# A nanobody against V-type ATP synthase subunit F

The surface that this nanobody covers on V-type ATP synthase subunit F is built from two helices and their neighbouring loops. One helix presents a run of charged side chains followed by an alanine and a methionine. The other offers arginine and tyrosine, and leads into a loop with nonpolar side chains and accessible backbone.

Target sequence: MDMYKKIGVVGDKDSVLAFKALGIDVFPVVEDEEARKTIDKLAMTGYAVIFVTEHVAKNIEETIERYTRQVLPAVILIPSNQGTLNIGKQRISDNVEKAVGVNIL

Starting nanobody: DVQLVESGGGLVQAGGSLRLSCAASGFTFSDLYMFWGRQAPGKGREWVSGINWTTDVTAYASSVKGRFTISRDNAKNTLYLQMNNLKPEDTALYYCARFGDYFRGWAYWGQGTQVTVSS

Backbone model:
Amino acid sequence: MDMYKKIGVVGDKDSVLAFKALGIDVFPVVEDEEARKTIDKLAMTGYAVIFVTEHVAKNIEETIERYTRQVLPAVILIPSNQGTLNIGKQRISDNVEKAVGVNIL
Amino acid sequence: DVQLVESGGGLVQAGGSLRLSCAASGFTFSDLYMFWGRQAPGKGREWVSGINWTTDVTAYASSVKGRFTISRDNAKNTLYLQMNNLKPEDTALYYCARFGDYFRGWAYWGQGTQVTVSS
């Protein structure tokens, strides 16, 4: 399904802006309800992988847990600040394949 | 086991309205995203609209935004799609769906209900 090919990152502004250079859609958030709604919207609109910074994820654990019960999207926690340089295009594809058993990117 | 049964399809003239329903059973409906997809003759299945479990986040394909309204009634385990100002290009088999779990693959679809829009 061509709908589930996008990759996004949700988190505090300073932690997520670097991901733009990797071709990842960036969603800076401030409030917990904003974060929850953003993740829910991405999950419904074609994001196969959603990275969430740990700083944001700690305040919305129920939302994160609900996504562990479904195959898509793959919600993957990443460190806040210094969004890792090791998240490249190939690593994103490998992580999705590991999580869902097929490459959908 | 998991069942999704769509109803409310039919033949309607362009500009008309239909309301689709999807009766869900065999899972905790209120814990999951629900969505509608459709498949026109000779085309792949496309996503139409989705709604989260708390109903405060909805999304629509650009082709239906402003004309279709998704809703759900968690007490009745029922998903709805109100379709207004229907166009011939809306003709398709409409499916209700949920995301799969570890054991069911990525999505679980109903059998579909046919919507046919005549000009």
């Amino acid at each position: 399904m061509d709908m589930y090919k996008k990759i996004g990152v949700v988190g505090d502004k300073d932690s997520v802006l670097a991901f733009k250079a990797l071709g990842i859609d960036v969603f800076p958030v401030v409030e917990d309800e904003e974060a929850r709604k953003t993740i829910d919207k991405l999950a419904m609109t074609g994001y196969a992988v959603i990275f969430v910074t740990e700083h944001v994820a700690k305040n919305i654990e129920e939302t994160i847990e609900r996504y562990t019960r479904q195959v898509l999207p793959a919600v993957i926690l990443i460190p806040s600040n210094q969004g890792t340089l090791n998240i490249g295009k190939q690593r994103i594809s490998d992580n999705v394949e590991k999580a869902v058993g097929v490459n959908i990117l | 086991d998991v069942q999704l049964v769509e109803s409310g399809g039919g033949l309607v003239q362009a500009g008309g309205s239909l309301r689709l329903s999807c009766a869900a059973s065999g899972f905790t409906f209120s814990d999951l995203y629900m969505f509608w997809g459709r498949q026109a003759p000779g085309k792949g299945r496309e996503w139409v609209s989705g709604i989260n479990w708390t109903t405060d986040v909805t999304a629509y394909a650009s082709s239906v935004k402003g004309r279709f309204t998704i809703s759900r009634d968690n007490a009745k385990n029922t998903l709805y799609l109100q379709m207004n100002n229907l166009k011939p290009e809306d003709t398709a088999l409409y499916y209700c769906a949920r995301f799969g779990d570890y054991f069911r693959g990525w999505a679980y679809w109903g059998q579909g209900t046919q919507v046919t829009v005549s000009s």

All structures and binding changes described here are computed, not measured. Residues are numbered sequentially along each chain, without an antibody numbering scheme. Every edit is in the binder, and each mutant is compared with the reference, the best design so far, initially the starting nanobody.

## L32T

L32 in CDR1 only grazes target Q70. Its replacement by threonine is predicted to be deleterious. The mutant has no reliable docked position, and so marginal an original contact does not explain the loss.

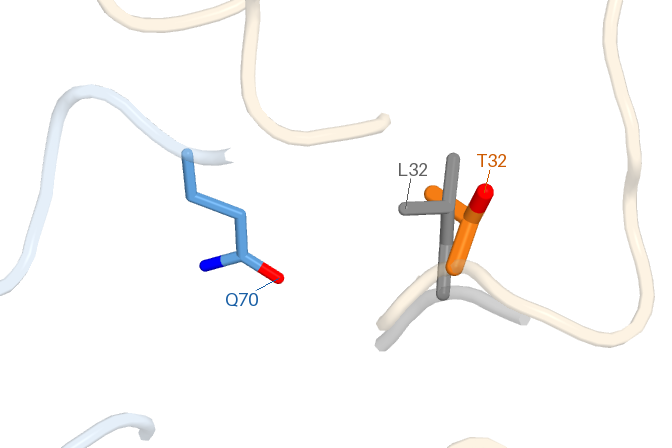
L32T beside target Q70, with the old side chain in gray, the new one in orange and the target in blue. These views use one predicted model apiece and draw its polar contacts as dashes; only those that persist from model to model count as bonds in the text.

## S30K+G100R

S30 in CDR1 brushes target R66, while G100 in CDR3 forms a backbone-to-backbone hydrogen bond with target V71. With basic residues at both positions, the modelled interaction gets weaker. Its geometry is uncertain, but added positive charge may suit this arginine-bearing surface poorly.

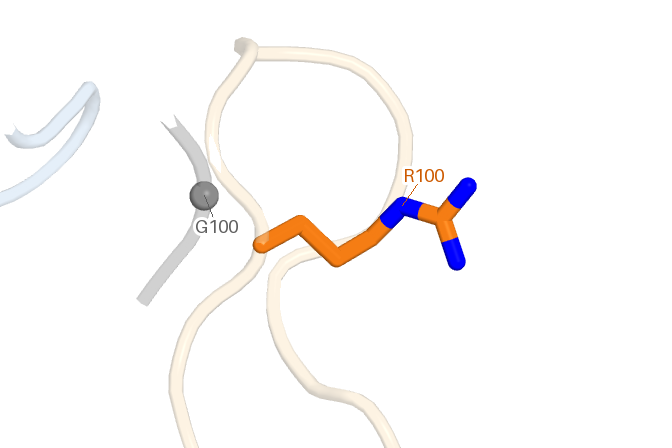
G100R, with no target residue close enough to be drawn.

## G50R

G50 in CDR2 lies just within reach of target M44. The arginine mutant is predicted to bind more weakly. No dependable pose emerges, though a long, charged side chain plausibly fits badly beside the methionine.

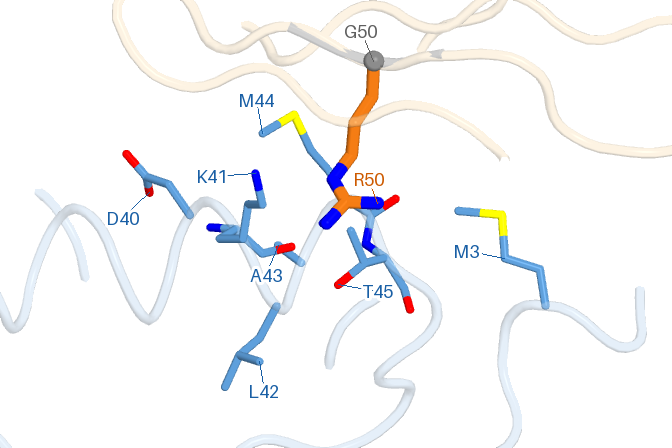
G50R laid onto the reference pose, near target D40, K41 and M44.

## V57I

V57 in CDR2 rests against target K37, D40, K41 and M44. Isoleucine adds one methylene group and is predicted to be deleterious. The new contacts are unresolved, but valine may already fill the space along this helix.

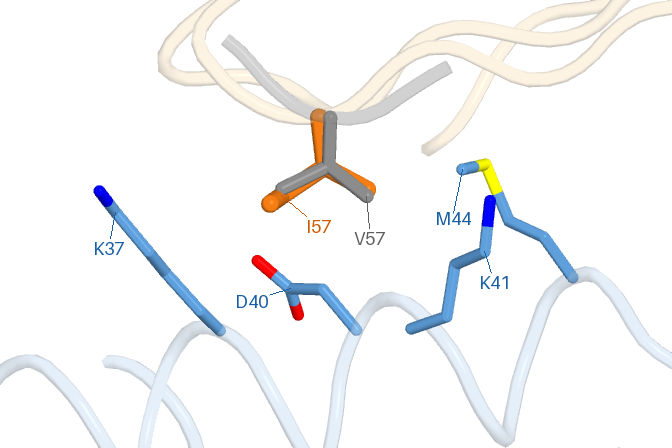
V57I among target K37, D40, K41 and M44.

## Y33N+W53Y

Y33 in CDR1 covers target A43 and M44, and W53 in CDR2 leans on target R66. When both shrink, the modelled interaction gets weaker. The complex is poorly defined. Lost aromatic surface is a possible cause, but neither edit can be blamed individually.

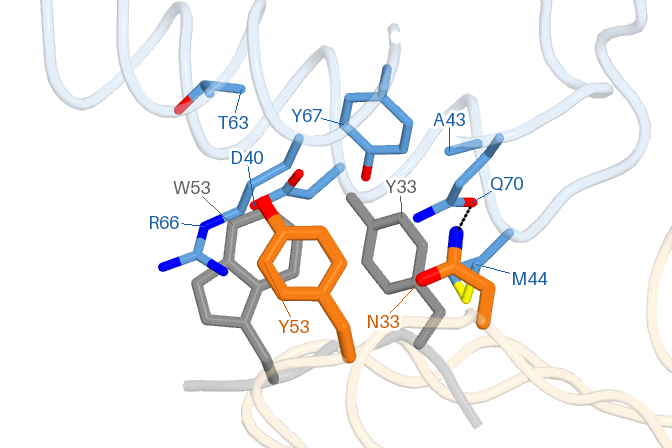
Y33N and W53Y with target A43, M44, R66 and Y67.

## I51V+A59V+G105S

In CDR2, I51 skims target M44 and A59 sits against target K41. G105 in CDR3 lightly touches target V71. The triple mutant is predicted to bind more weakly. Without a trustworthy pose, crowding at 59 cannot be distinguished from altered packing at 51 or lost flexibility at 105.

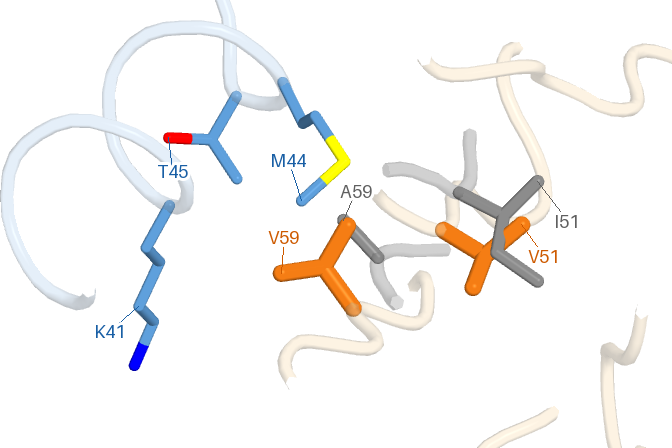
A59V and I51V with target K41, M44 and T45.

## S30F+I51V

S30 and I51 make only glancing contact with target R66 and M44, respectively. Enlarging the first and trimming the second is predicted to be deleterious. The binder's placement is uncertain, and the original contacts offer no clear explanation.

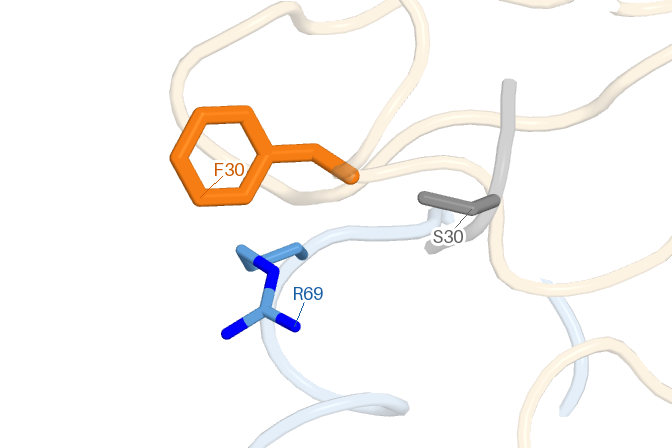
S30F laid onto the reference pose, near target R69.

## W53P+G105N

Proline replaces the tryptophan lying against target R66, and asparagine replaces the glycine bordering target V71. The modelled interaction gets weaker, with no settled arrangement. Both edits change the backbone conformations available, so distorted loops are a plausible cause.

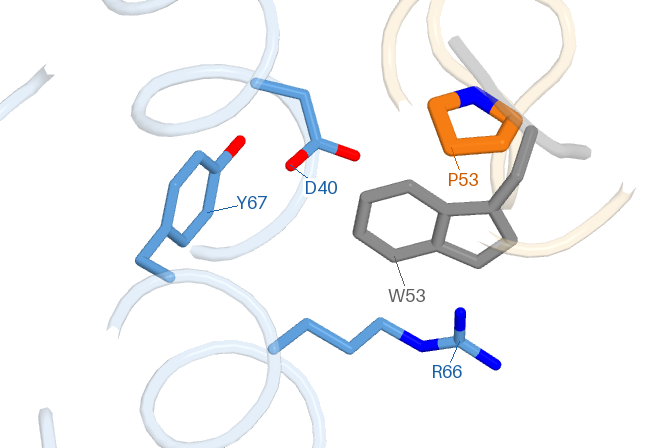
W53P laid onto the reference pose, near target D40, R66 and Y67.

## F99I

F99 in CDR3 nestles against target Y4, Q70 and L72. Isoleucine here is predicted to be beneficial, and the mutant becomes the reference. I99 touches the same target residues, although the backbone hydrogen bond from binder G100 to target V71 disappears. A compact, branched side chain may fit this patch better than a broad ring.

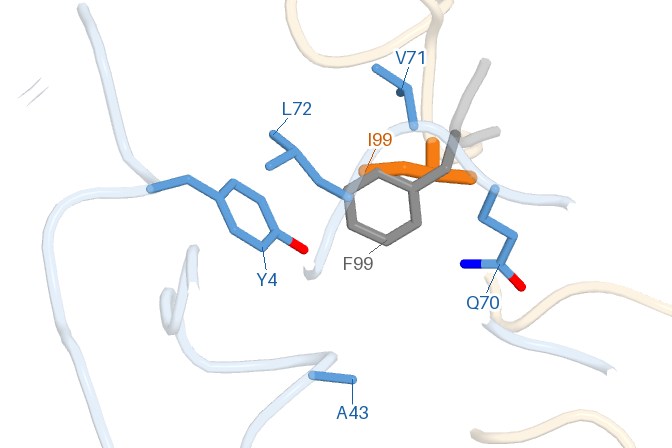
F99I with target Y4, Q70, V71 and L72.

## G100L

G100 now makes only faint contact with target V71. The leucine mutant is predicted to bind much more weakly and cannot be placed reliably. Although the neighbouring target valine is nonpolar, a bulky side chain probably prevents the two backbones from approaching each other.

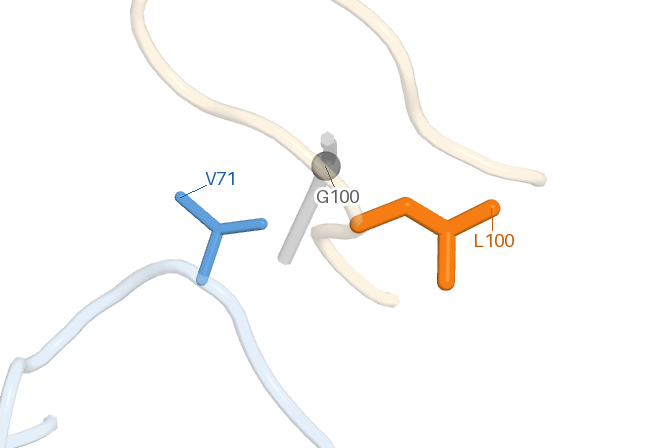
G100L beside target V71.

## F35Y

F35 in CDR1 presses against target M44. Adding a hydroxyl to its ring is predicted to be deleterious. Y35 makes no persistent target contact, binder D31 loses its backbone hydrogen bond to target R66, and binder L32 and I99 part from target Q70. A polar group in a nonpolar contact may shift the surrounding interface.

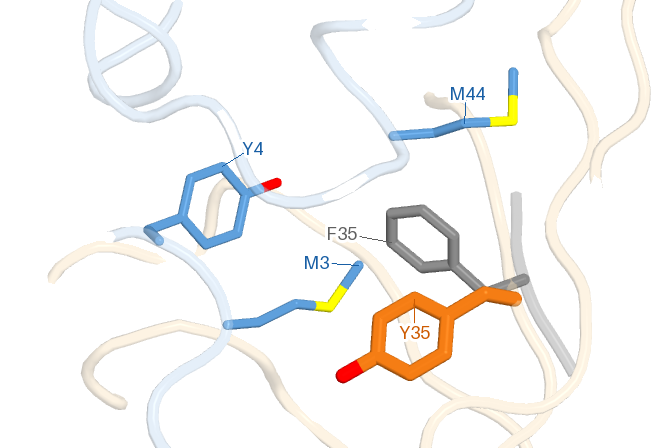
F35Y with target M3, Y4 and M44.

## Y33W+G50L+A59Q

In the reference, Y33 touches target A43, M44 and Y67 and hydrogen-bonds to target Y4 and the backbone of A43 and L72. Binder G50 borders target M44, and binder A59 meets target K41. With all three enlarged, the modelled interaction gets much weaker. No credible pose remains, possibly because the face against the helix is overfilled.

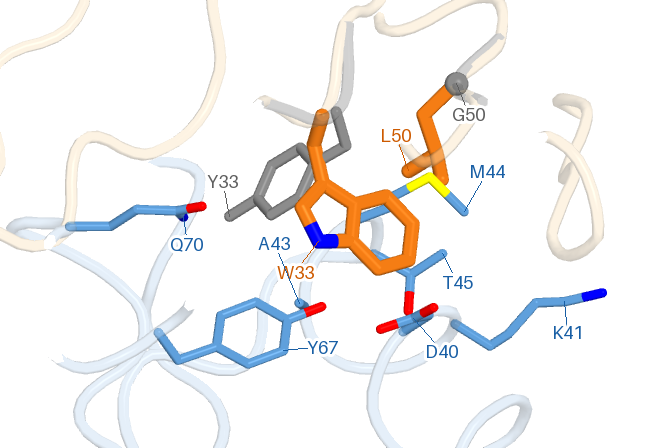
Y33W and G50L laid onto the reference pose, near target A43, M44 and Y67.

## D56S+G100F

D56 in CDR2 forms a salt bridge with target R36 while lying near the like charge of target E33. Binder G100 grazes target V71. Together these edits are predicted to be strongly deleterious. The contacts are undetermined, but removing an ion pair may compound crowding in CDR3.

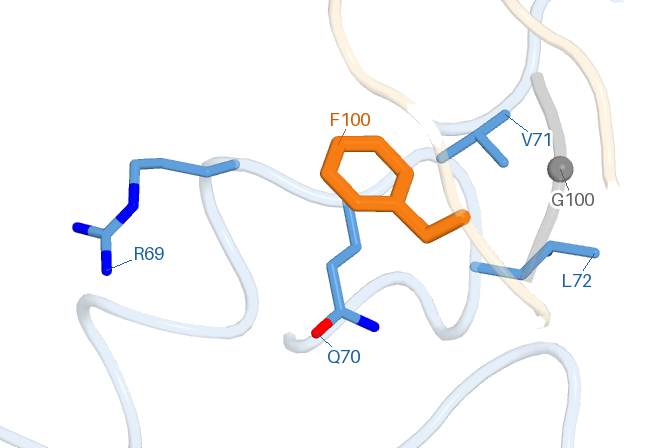
G100F laid onto the reference pose, near target R69, Q70, V71 and L72.

## G100F

Here only the glycine beside target V71 changes. The mutant is predicted to bind more weakly, again without a well-defined complex. As with leucine, bulk is the likely problem. The loss is smaller than with D56S+G100F, which suggests that binder D56 contributes through its salt bridge.

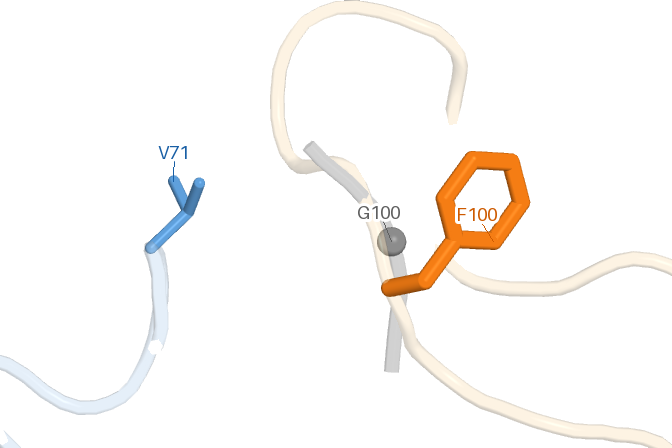
G100F beside target V71.

## Y33I+W53F

Y33 supplies hydrogen bonds and packing around target A43 and M44, while W53 lies against target D40, R66 and Y67. With isoleucine and phenylalanine in their places, the modelled interaction gets much weaker. The pose is unreliable. Neither new side chain can hydrogen-bond, which may leave polar target groups without partners.

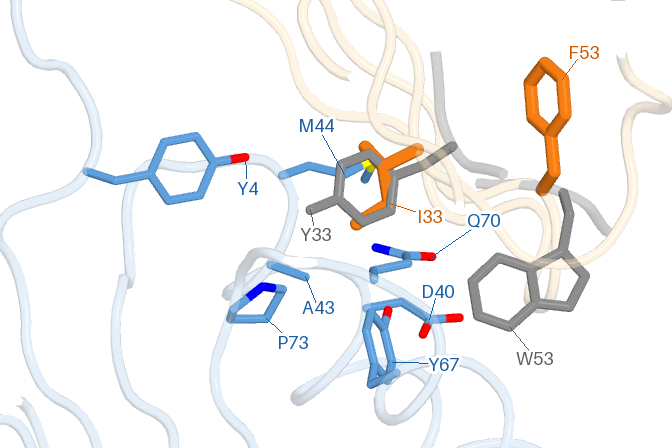
Y33I and W53F laid onto the reference pose, near target Y4, D40, M44 and Y67.

## Y33N+T55G

Asparagine replaces the tyrosine that spans target Y4, A43, M44, Y67 and L72. Glycine replaces T55, a CDR2 residue with no lasting target contact. The pair is predicted to be strongly beneficial and joins F99I in the reference.

N33 stays against target M44 and hydrogen-bonds to target Y67, while G55 remains out of steady contact. Binder N52 gains packing with target M44, and binder G100 regains its backbone bond with target V71. Binder V57, I99 and W106 lose contact with target D40, Q70 and Y4, respectively.

A small polar residue at 33 and a more flexible CDR2 turn may let the loops settle better. Neither edit earns the credit alone, particularly as Y33N also occurs in an earlier mutant predicted to be deleterious.

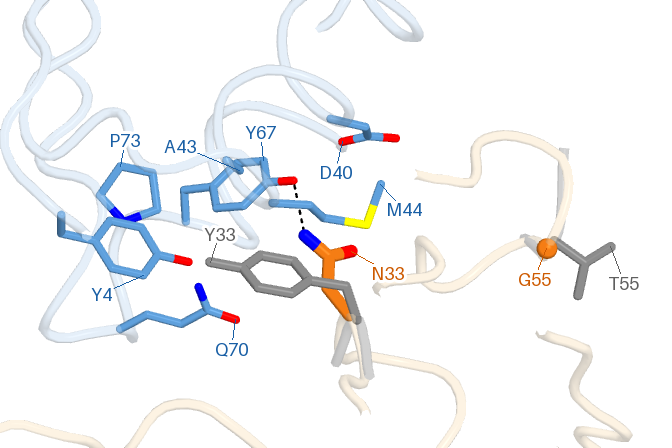
Y33N and T55G with target Y4, A43, M44 and Y67.

## W53S+Y102V

W53 rests on target R66, and Y102 in CDR3 on target V71. Shrinking both is predicted to be neutral, so the reference stands. S53 scarcely reaches target R66, which also loses its salt bridge with binder D31. V102 contacts target Q70 and makes a backbone-to-backbone hydrogen bond with target R69, perhaps offsetting those losses.

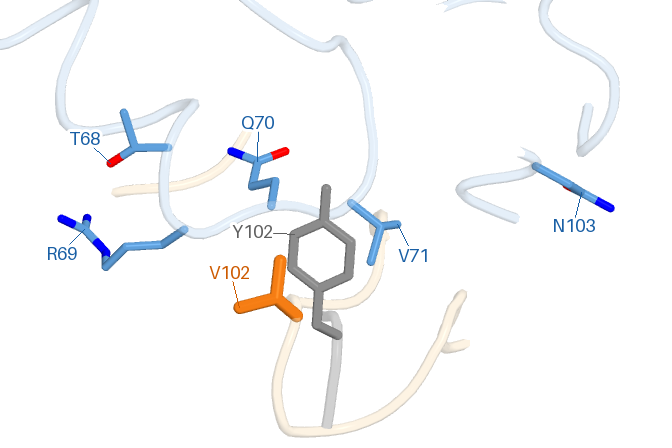
Y102V with target T68, R69, Q70 and V71.

## N52L+W53Q

N52 in CDR2 hydrogen-bonds to target D40 and fits against both it and target M44. Its neighbour W53 covers target R66. The double mutant is predicted to bind much more weakly and has no convincing pose. Since the previous mutant tolerates losing the tryptophan, suspicion falls on leucine, which cannot hydrogen-bond to the carboxylate, though that edit is not tested alone.

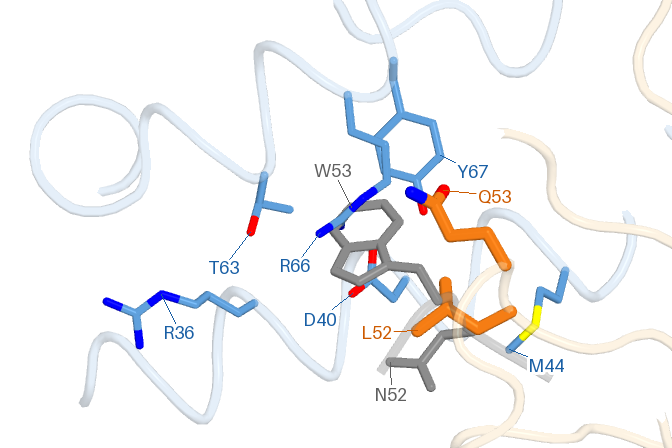
N52L and W53Q with target D40, M44 and R66.

## W53Y+T54N+Y102K

W53 contacts target R66, T54 in CDR2 hydrogen-bonds to target R36, and Y102 lies on target V71. The triple mutant is predicted to bind more tightly and becomes the reference.

Y53 stays against target R66, N54 only brushes target R36, and K102 hydrogen-bonds to the backbone of target T68. Binder I99 and A107 gain contact with target I104, as does binder W106 with target V71. The salt bridge from binder D31 to target R66 is lost, along with the contacts of binder L32 and I99 with target Q70 and Y4, respectively. Lysine may suit an exposed carbonyl near the end of the helix, and CDR3 repacking may help, but the contributions cannot be separated.

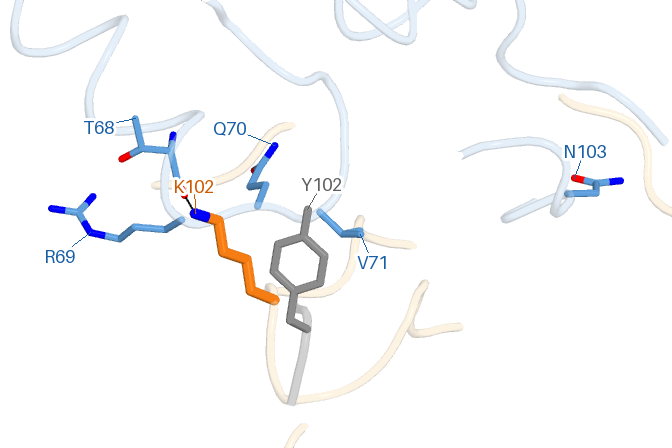
Y102K with target T68, R69, Q70 and V71.

## What this surface favors

The best design overall carries Y33N+W53Y+T54N+T55G+F99I+Y102K. It is predicted to bind much more tightly than the starting nanobody, with a confidently modelled interface.

Final sequence: DVQLVESGGGLVQAGGSLRLSCAASGFTFSDLNMFWGRQAPGKGREWVSGINYNGDVTAYASSVKGRFTISRDNAKNTLYLQMNNLKPEDTALYYCARIGDKFRGWAYWGQGTQVTVSS

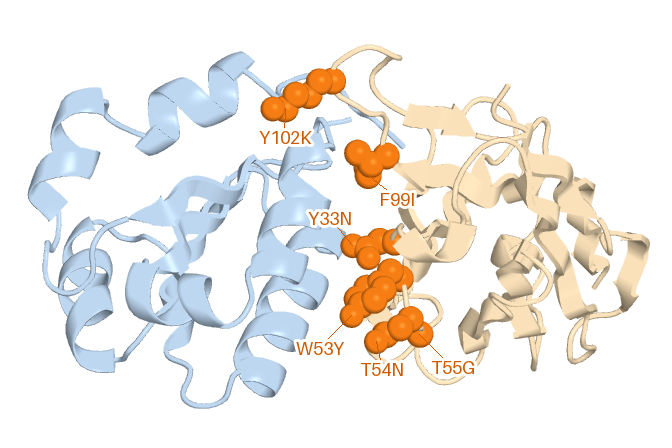
The whole final complex, with the target in pale blue, the binder in pale orange and side chains that differ from the start as orange spheres.

Along the charged helix, the predictions favor a close-fitting CDR2 with polar partners for the target's charges. Binder N52 hydrogen-bonds to target D40, binder D56 pairs with target R36, and binder T58 makes a backbone hydrogen bond with target K41. The binder's small V57 and A59 lie against the target's lysines. Target M44 is surrounded by binder N33, F35, N52 and V57, with N33 also bonding to target Y67.

At the second helix and its loop, the favored binder has a branched aliphatic residue at 99 against target L72 and I104, and glycine at 100 for backbone pairing with target V71. Binder positions 53 and 102 appear more tolerant: tyrosine against target R66 and lysine reaching target T68 belong to the best combination. Binder framework residues R45 and W47 also touch target L105, though no mutant tests them.

The predictions argue against bulky residues at binder position 100, arginine at 50, a larger side chain at 57 and a ring hydroxyl at 35. Less directly, they discourage removing the polar groups at 52 and 56. They also favor judging edits in context, since Y33N+W53Y is predicted to be deleterious in the starting nanobody, yet both edits are present in the best design.